# Single swaps in a nanobody against ribosomal protein bL21

Target, large ribosomal subunit protein bL21 from Actinomycetes: MFAVVKASGFQRLVEVGSVISIDPTNVDSGGFVHFPVLLLVDGAEVVSDPDKLRLARVSAKFLRKLRGPKVRIHKFKNKTGYHKRQGHRQGVYVFSVTSIERGD

Starting binder, a nanobody (VHH) of 117 residues: QLQLVESGGGLVQAGGSMRLSCAASGSISNSFMGWHRQAPGKQRELVAAILGGGTVYDDSVKGRFTISRDNTKNTVYLQMNSLKVEDTAVYYCARGDRVGGKYEFYWGQGTQVTVSS

Modelled complex:
């Protein structure tokens, strides 16, 4: 069973055991975070109906905080958009997905 | 109209390798992209999917199959290694986009993969 969740404004594809890094967010007293479910895939069934997805629940447990990789600013230009980033990343929170529940 | 064109299927011996390709008619950088398969007499099942930097695999293919994407070519790939007879199926490329807050799915025509012993 897989889900697409909204985490810190981005869509993330997850299954139980997925490890994801997101911008710092509030966790509950047990160290859990819960994400809105945008899509659920359960074997042959693809669930995209918002009413059914409202019943679904994805939970993840906080593992650790990491400092972002901002070791250096590239001094050489790339023809991509890298020079638009002034290159500092704040720390990220790392979570492990513990459950995906349909709720129906 | 979105179009998905699969290629790379065919006949391969067990233990062999094969790479499937799926070319999309538009940008896939923000899309859910997946490979599904349907074996004779079975339901279509998700094999692998990619969205952004995240990937998922069915347990039956973990460690053997790899999904990847090239956003500059609007193409998604399925590298299949250590193929088994039970991997024989029609493989479908799937694309999911959010439209009006809901995922809408589009399917390719499928490509046959046959693994012989």
């Amino acid at each position: 069973m897989f889900a697409v969740v909204k985490a810190s404004g981005f869509q993330r594809l997850v299954e139980v055991g997925s490890v994801i890094s997101i911008d710092p967010t509030n966790v509950d007293s047990g160290g859990f975070v819960h994400f809105p479910v945008l899509l659920l895939v359960d074997g042959a069934e693809v669930v995209s109906d918002p009413d059914k997805l409202r019943l679904a629940r994805v939970s993840a447990k906080f593992l650790r905080k990491l400092r972002g990789p901002k070791v250096r600013i590239h001094k050489f230009k790339n023809k991509t958009g890298y020079h638009k980033r002034q290159g500092h990343r704040q720390g990220v929170y790392v979570f492990s997905v513990t459950s995906i529940e349909r709720g129906d | 109209q979105l179009q998905l064109v699969e290629s790379g299927g065919g006949l391969v011996q067990a233990g062999g390798s094969m790479r499937l390709s799926c070319a999309a008619s538009g940008s896939i950088s923000n899309s859910f992209m997946g490979w599904h398969r349907q074996a004779p007499g079975k339901q279509r099942e998700l094999v692998a999917a990619i969205l952004g930097g995240g990937t998922v695999y069915d347990d039956s293919v973990k460690g053997r199959f790899t999904i990847s994407r090239d956003n500059t070519k609007n193409t998604v790939y399925l590298q299949m290694n250590s193929l088994k007879v039970e991997d024989t199926a029609v493989y479908y490329c799937a694309r999911g986009d959010r439209v009006g807050g809901k995922y809408e799915f589009y399917w390719g025509q499928g490509t046959q993969v046959t693994v012989s012993s």

The site lay mostly on the target's strands, where Phe2, Val4, Leu13, Leu38, Leu39, Val41 and Val46 formed a hydrophobic surface beside the polar Gln11. It also took in the loop residues Met1, Glu15, Gly43, Ala44 and Ser48, and Pro50 in a helix. The nanobody met it with all three CDR loops and part of its framework. Numbering is sequential along each chain and follows no antibody scheme.

Structures and outcomes were all computed rather than measured, with each swap's effect inferred from the predicted interface. Each variant was compared with the parent sequence, meaning the best design up to that point.

## 1. Tyrosine in place of Arg98

Arg98, in the binder's CDR3, rested against the target's Leu38. With tyrosine there, predicted affinity increased, and the variant became the parent sequence. Tyr98 kept the contact with Leu38 and also reached the target's Gln11. A flat ring probably made a better partner for the leucine than a flexible, charged side chain did.

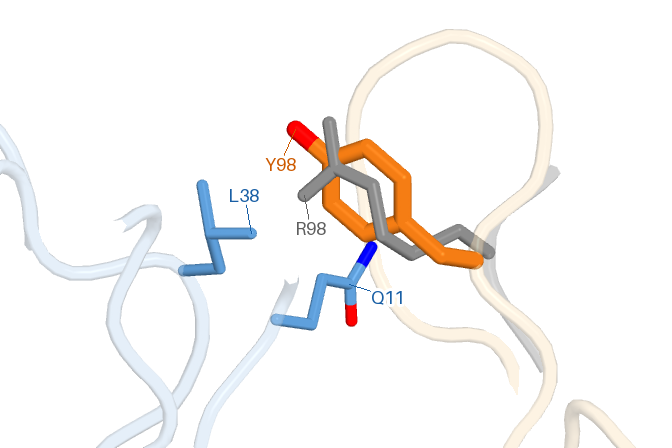
Tyrosine (orange) in place of the binder's Arg98 (gray), with the target's Gln11 and Leu38 in blue. Dashes in these pictures mark polar contacts in a single prediction; some don't hold up in repeat predictions, and the text doesn't count them.

## 2. Lysine in place of Tyr103

Tyr103 in CDR3 lay against the target's Val4, Gln11, Leu38 and Leu39, and formed a hydrogen bond with Gln11. The lysine variant ranked far worse and was dropped. It could not be placed reliably on the target, so its contacts were unknown. Trading a broad ring for a charge among hydrophobic residues was the likely cost.

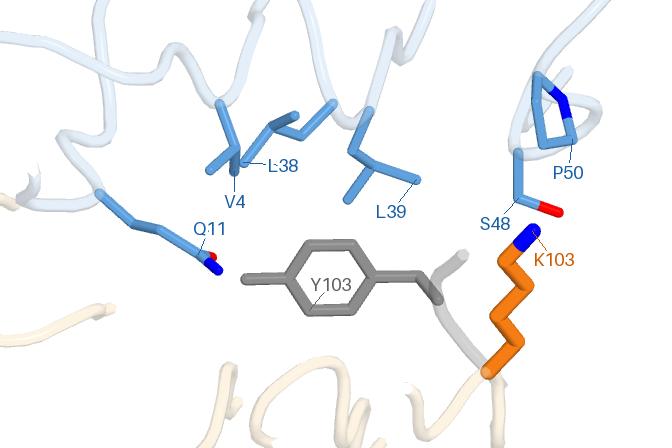
Lysine in place of Tyr103, laid onto the parent's pose, with target residues Val4, Gln11, Leu38 and Leu39.

## 3. Leucine in place of Tyr98

The binder's newly acquired Tyr98 touched Gln11 and Leu38 on the target. Swapping it for leucine was predicted to be damaging, so tyrosine stayed. Leu98 still met Gln11 but no longer lay against Leu38, which suggested that this position needed shape and reach as well as hydrophobicity.

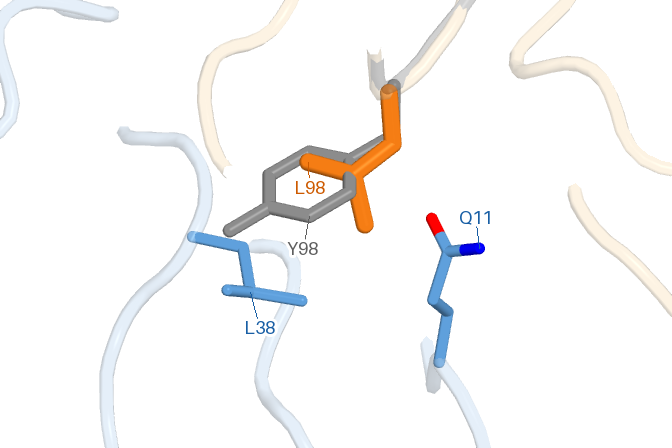
Leucine in place of Tyr98, beside the target's Gln11 and Leu38.

## 4. Phenylalanine in place of Tyr98

This swap removed only the hydroxyl from the ring that touched the target's Gln11 and Leu38. The variant ranked about the same, and the parent sequence kept tyrosine. Phe98 retained the Leu38 contact without the one to Gln11. Read alongside the leucine variant, this pointed to the ring against Leu38 as the useful feature.

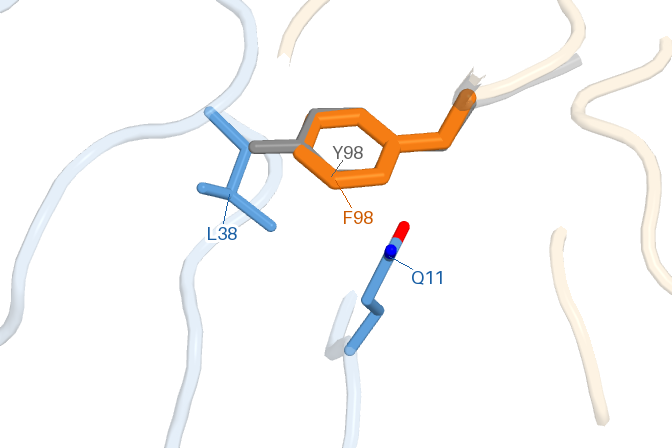
Phenylalanine in place of Tyr98, with the target's Gln11 and Leu38.

## 5. Serine in place of Gly54

Gly54 in CDR2 only grazed the target's Leu13. Serine was predicted to be tolerated, but brought no gain and was not adopted. Its contact with Leu13 was just as faint, so there seemed to be room for a small side chain but little for it to do.

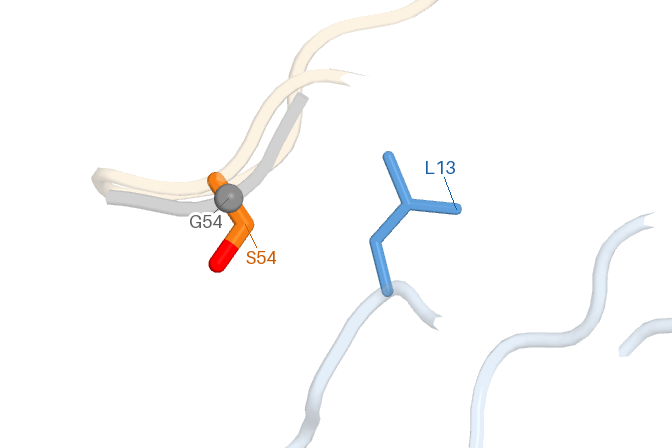
Serine in place of Gly54, near the target's Leu13.

## 6. Valine in place of Thr55

The binder's neighbouring Thr55 also made only glancing contact with the target's Leu13. Predicted affinity was essentially unchanged with valine, and threonine remained. Val55 stayed at the fringe of the interface, where exchanging a hydroxyl for a methyl group probably buried little extra surface.

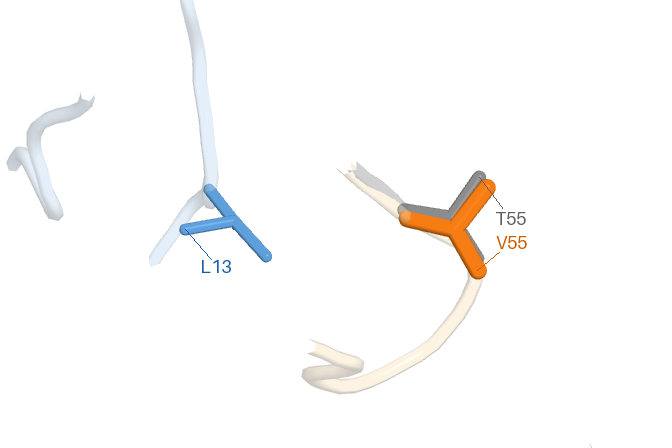
Valine in place of Thr55, near the target's Leu13.

## 7. Serine in place of Phe32

In the parent sequence, Phe32 of CDR1 sat against the target's Val4 and Leu39. Serine caused a large decrease in predicted affinity and was discarded. No dependable model of the complex emerged. A small polar side chain presumably could not cover the hydrophobic patch that the ring had occupied.

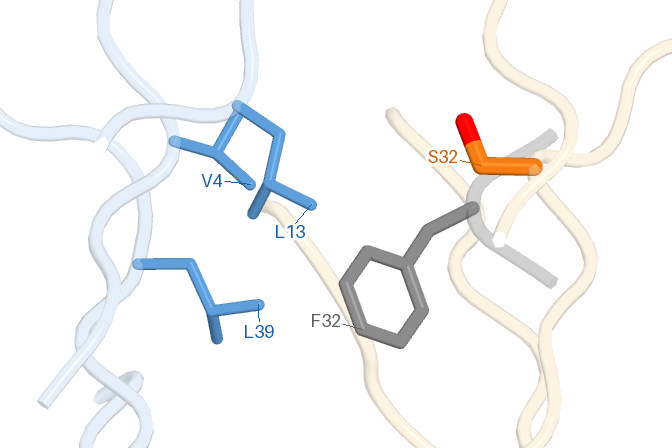
Serine in place of Phe32, with the target's Val4, Leu13 and Leu39.

## 8. Leucine in place of Lys102

Lys102 in CDR3 leaned on the target's Pro50. The leucine variant ranked worse, so lysine was retained. Leu102 touched the same proline, and the contacts did not explain the difference.

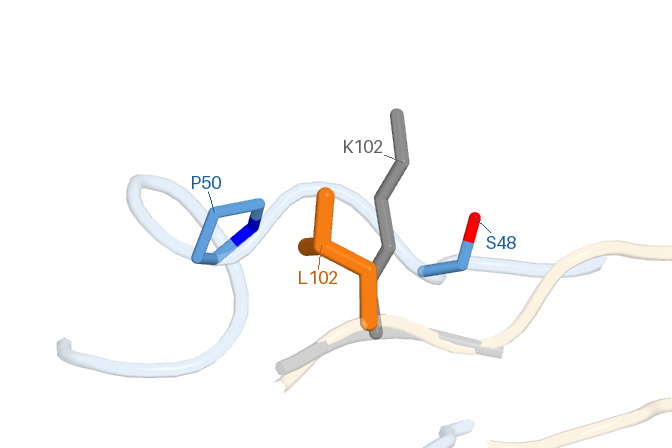
Leucine in place of Lys102, beside the target's Ser48 and Pro50.

## 9. Arginine in place of Tyr103

Arginine replaced the binder's tyrosine that covered the target's Val4, Leu38 and Leu39 and hydrogen bonded to Gln11. The swap was predicted to be severely damaging and was not kept.

Arg103 formed a hydrogen bond to the backbone of the target's Leu38 and touched Leu38 and Pro50, but gave up Val4, Gln11 and Leu39. Elsewhere, the binder's Tyr98 gained contact with Leu39, while its Lys102 left Pro50 and its Lys62 lost a salt bridge to the target's Glu15. As with lysine, a long, charged side chain appeared unable to stand in for the ring.

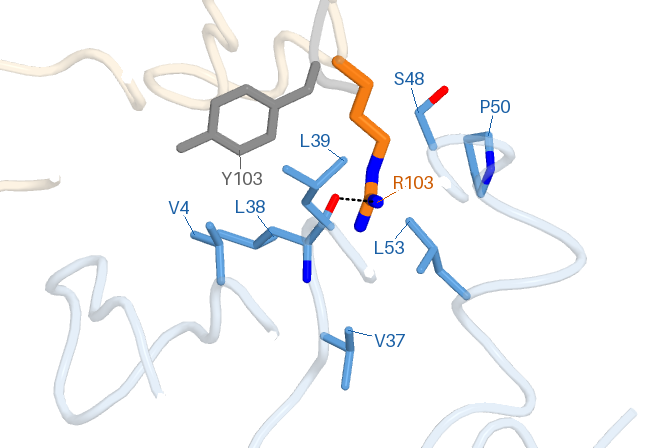
Arginine in place of Tyr103, with target residues including Val4, Leu38, Leu39 and Pro50.

## 10. Leucine in place of Ala49

Ala49 in CDR2 scarcely reached the target's Leu13. With leucine, the design ranked far worse, and alanine stayed. Leu49 did make fuller contact with Leu13, but two framework contacts disappeared: Gln43 with the target's Ala44, and Leu46 with the target's Val41. The extra bulk may have wedged the framework away from the target.

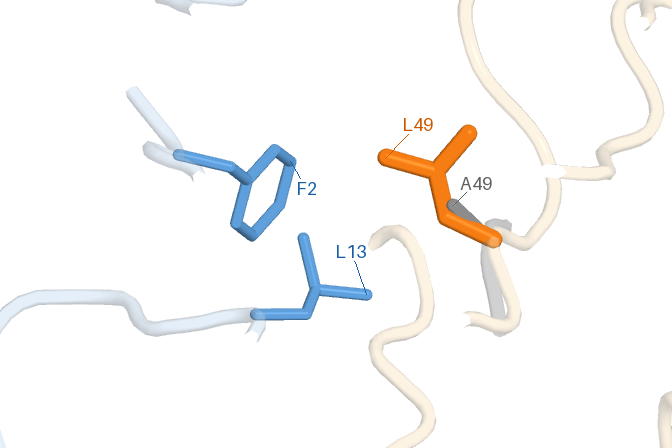
Leucine in place of Ala49, with the target's Phe2 and Leu13.

## 11. Isoleucine in place of Phe32

Here the CDR1 ring that lay on the target's Val4 and Leu39 gave way to a branched aliphatic side chain. Predicted affinity held about level, and the parent sequence was unchanged. Ile32 only brushed the target's Val4, Leu13 and Leu39. Given the result with serine, hydrophobic character seemed to matter more here than close packing by a ring.

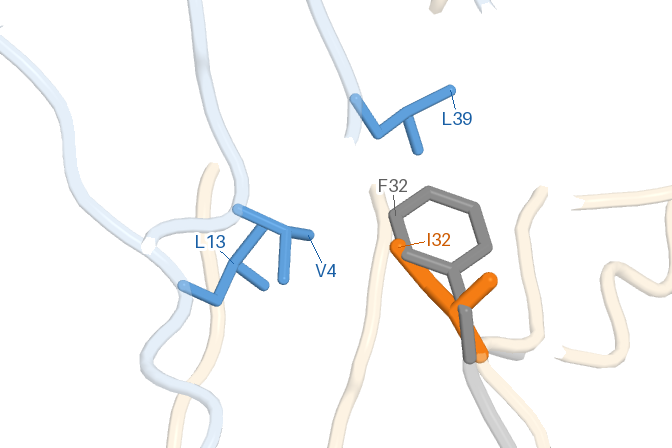
Isoleucine in place of Phe32, with the target's Val4, Leu13 and Leu39.

## 12. Isoleucine in place of Leu51

Leu51 in CDR2 nestled among the target's Val4, Gln11 and Leu13. Predicted affinity decreased sharply with isoleucine, so leucine was kept. Ile51 held on to Gln11 and Leu13 but lost Val4, and the binder's Tyr98 came away from Gln11. The two side chains are the same size, so branching closer to the backbone probably spoiled a close fit.

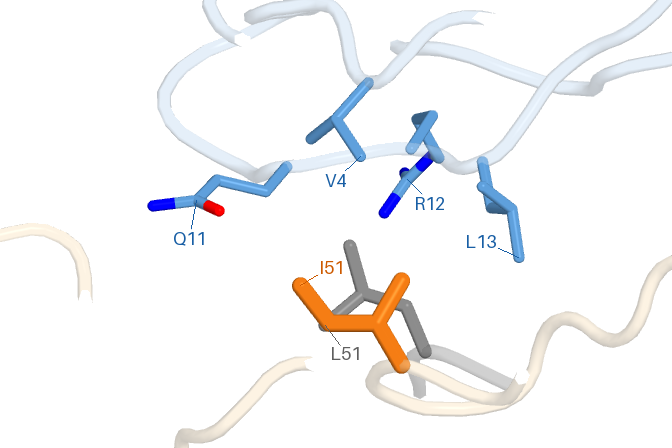
Isoleucine in place of Leu51, with the target's Val4, Gln11, Arg12 and Leu13.

## 13. Proline in place of Ile50

The binder's Ile50, in CDR2, had only marginal contact with the target's Leu13. The proline variant ranked far worse and was set aside. Its position on the target was too uncertain to interpret. Proline restricts the backbone and lacks an amide hydrogen, so it may have distorted the segment that presents the binder's Leu51.

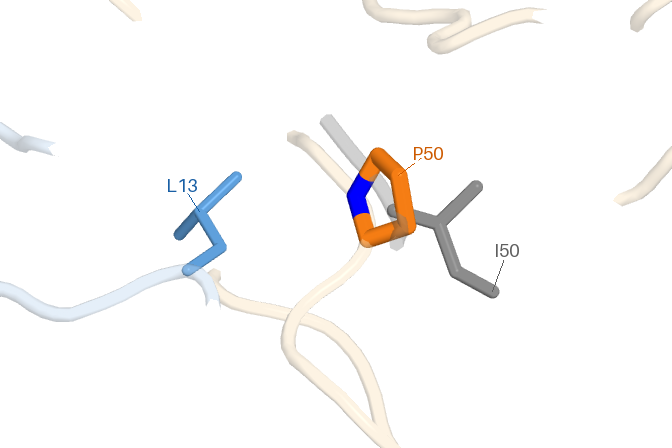
Proline in place of Ile50, near the target's Leu13.

## 14. Tyrosine in place of Val56

Val56 in CDR2 touched the target's Phe2, Leu13 and Glu15. Tyrosine decreased predicted affinity and was not carried forward. Tyr56 kept Phe2 and Leu13 but lost Glu15, and the binder's Gln43, Leu46 and Tyr98 parted from the target's Ala44, Val41 and Gln11, respectively. Fitting in the large ring may have shifted the whole binder.

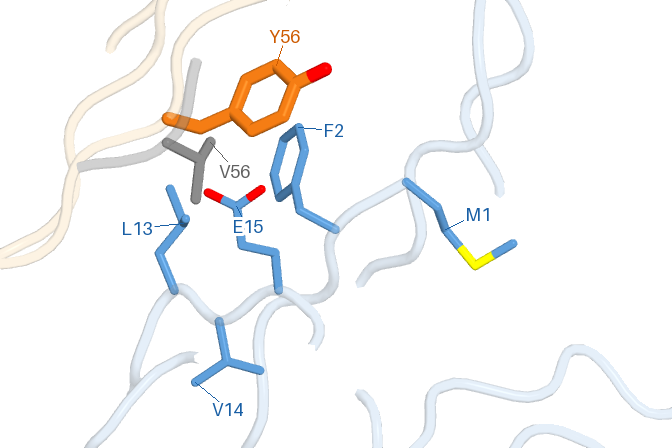
Tyrosine in place of Val56, with the target's Met1, Phe2, Leu13, Val14 and Glu15.

## 15. Glutamine in place of Phe32

This swap put an amide where the binder's Phe32 met the target's Val4 and Leu39. It was predicted to be highly damaging, and phenylalanine remained. As with serine, the modelling gave no trustworthy arrangement of the two proteins. Glutamine is considerably longer than serine, and isoleucine had been tolerated, so polarity was the likelier problem.

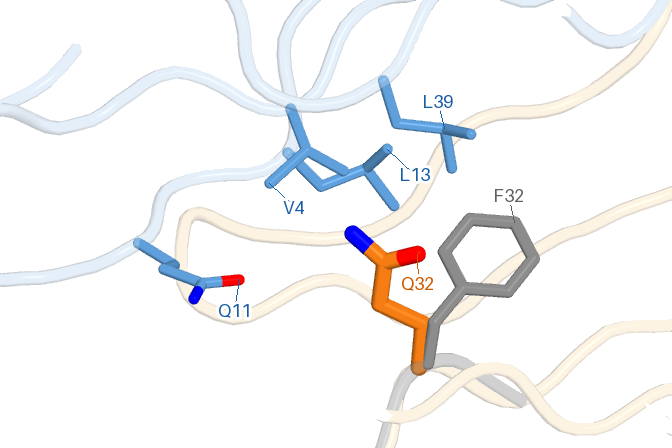
Glutamine in place of Phe32, laid onto the parent's pose, with the target's Val4, Gln11, Leu13 and Leu39.

## 16. Aspartate in place of Thr55

Aspartate brought a negative charge to a CDR2 position where threonine just skimmed the target's Leu13. The variant ranked roughly level with the parent sequence and did not replace it. Asp55 made the same slight contact, supporting the view that this side chain contributed little to the interface.

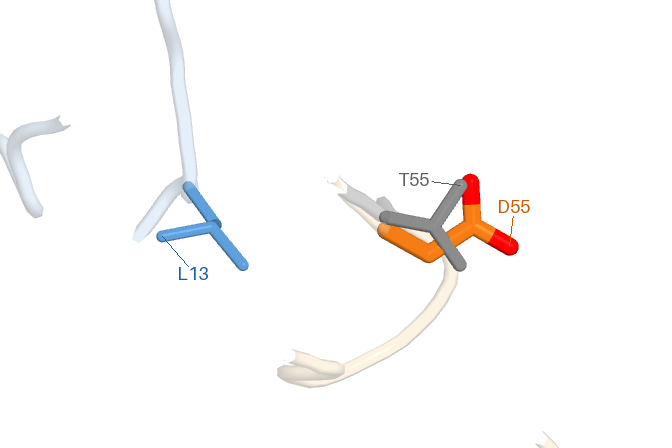
Aspartate in place of Thr55, near the target's Leu13.

## 17. Phenylalanine in place of Val56

A nonpolar ring replaced the binder's valine next to the target's Phe2, Leu13 and Glu15. Predicted affinity decreased steeply, and the swap was rejected. The nanobody was modelled in a different pose, with Phe56 against the target's Leu39 and Ser48. Like tyrosine, phenylalanine probably fitted the original site poorly, and it offered no polar group to Glu15.

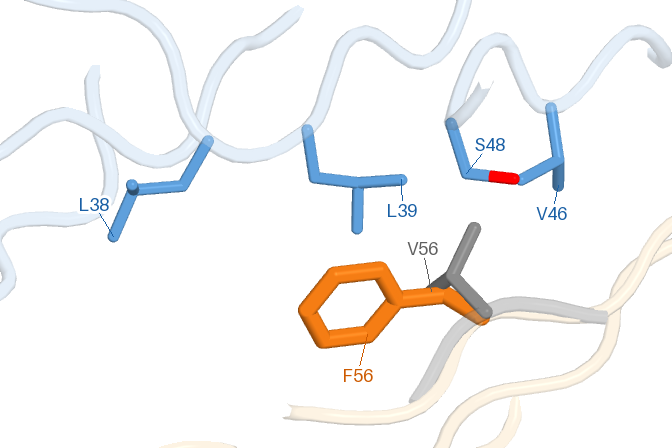
Phenylalanine in place of Val56, with the parent laid onto the variant's pose beside the target's Leu38, Leu39, Val46 and Ser48.

## 18. Histidine in place of Val56

The binder's Val56, still in contact with the target's Phe2, Leu13 and Glu15, was next exchanged for histidine. This was predicted to be advantageous, and the variant became the parent sequence, carrying both His56 and Tyr98.

His56 lay against the target's Met1 and Phe2 and formed a hydrogen bond with Glu15. The binder's Leu46 also gained a backbone-to-backbone hydrogen bond with the target's Gly43, although its Lys62 lost the salt bridge to Glu15 and its Tyr98 lost contact with Gln11. Histidine's smaller, polar ring probably suited this partly hydrophobic, partly acidic spot in a way that the larger rings had not.

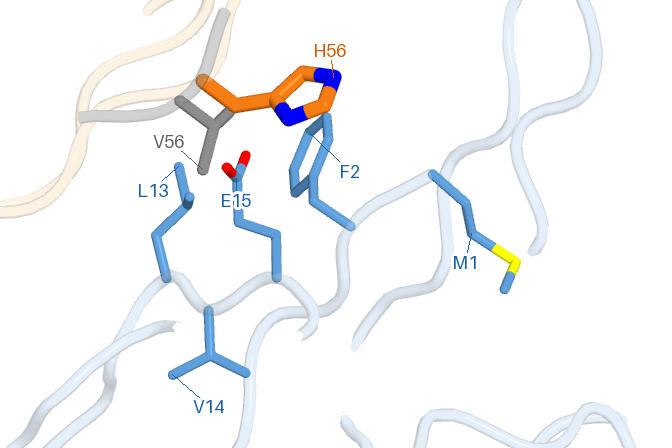
Histidine in place of Val56, with the target's Met1, Phe2, Leu13, Val14 and Glu15.

## 19. Valine in place of Tyr98

In the new parent sequence, Tyr98 rested on the target's Leu38 alone. The valine variant ranked far worse, so tyrosine stayed. Val98 missed Leu38 and hardly reached Gln11. The binder also lost the hydrogen bond from Leu46 to the target's Gly43 and a contact from Ala49 to the target's Phe2. Valine was probably too short to do the ring's job, and the effect seemed to spread across the interface.

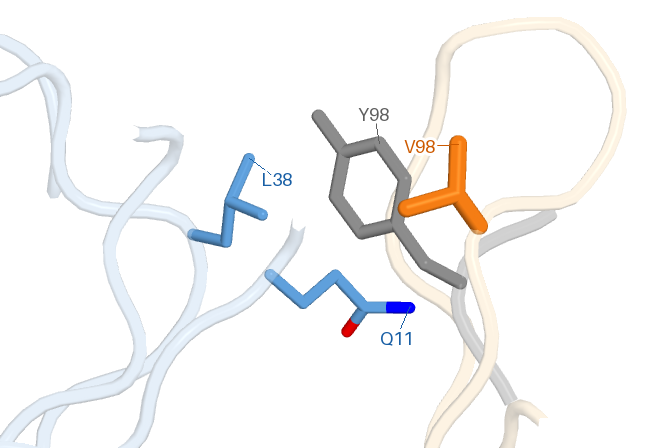
Valine in place of Tyr98, with the target's Gln11 and Leu38.

## The resulting design

The best design overall had tyrosine in place of Arg98 and histidine in place of Val56. It ranked far better than the starting nanobody, and its interface was predicted with confidence.

Final sequence: QLQLVESGGGLVQAGGSMRLSCAASGSISNSFMGWHRQAPGKQRELVAAILGGGTHYDDSVKGRFTISRDNTKNTVYLQMNSLKVEDTAVYYCARGDYVGGKYEFYWGQGTQVTVSS

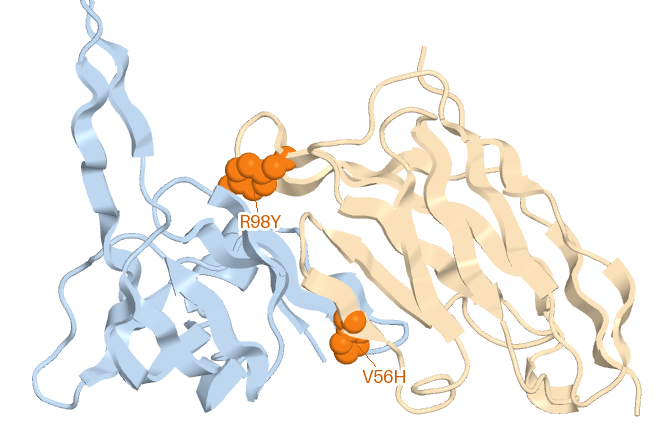
The whole final complex, with the target in pale blue, the binder in pale orange, and the side chains of His56 and Tyr98 as orange spheres.

## What this target wants from a binder

The predictions favored closely fitted hydrophobic cover over the target's strands. The binder's Tyr103 spanned Val4, Leu38 and Leu39 while hydrogen bonding to Gln11, and its Leu51 fitted among Val4, Gln11 and Leu13. Binder position 32 called for a hydrophobic side chain, either phenylalanine or isoleucine. Position 98 did best with an aromatic ring, tyrosine or phenylalanine, that reached the target's Leu38.

Near the target's Phe2 and Glu15, the predictions favored histidine at binder position 56, where it could both pack and hydrogen bond. They also preferred alanine at 49 and lysine at 102 to leucine. In the final model, the binder's Phe105 covered the target's Leu39 and Val46, and framework residues Gln43, Glu45 and Leu46 added further contacts, but none of these was varied. Binder positions 54 and 55 accepted the swaps tried without benefit.

The changes to avoid, by these predictions, were polar residues at 32, positive charges at 103, shorter aliphatic side chains at 98, six-membered rings at 56, added bulk at 49 and proline at 50. Even isoleucine in place of Leu51 was strongly disfavored, so a hydrophobic side chain there apparently needed the matching shape as well.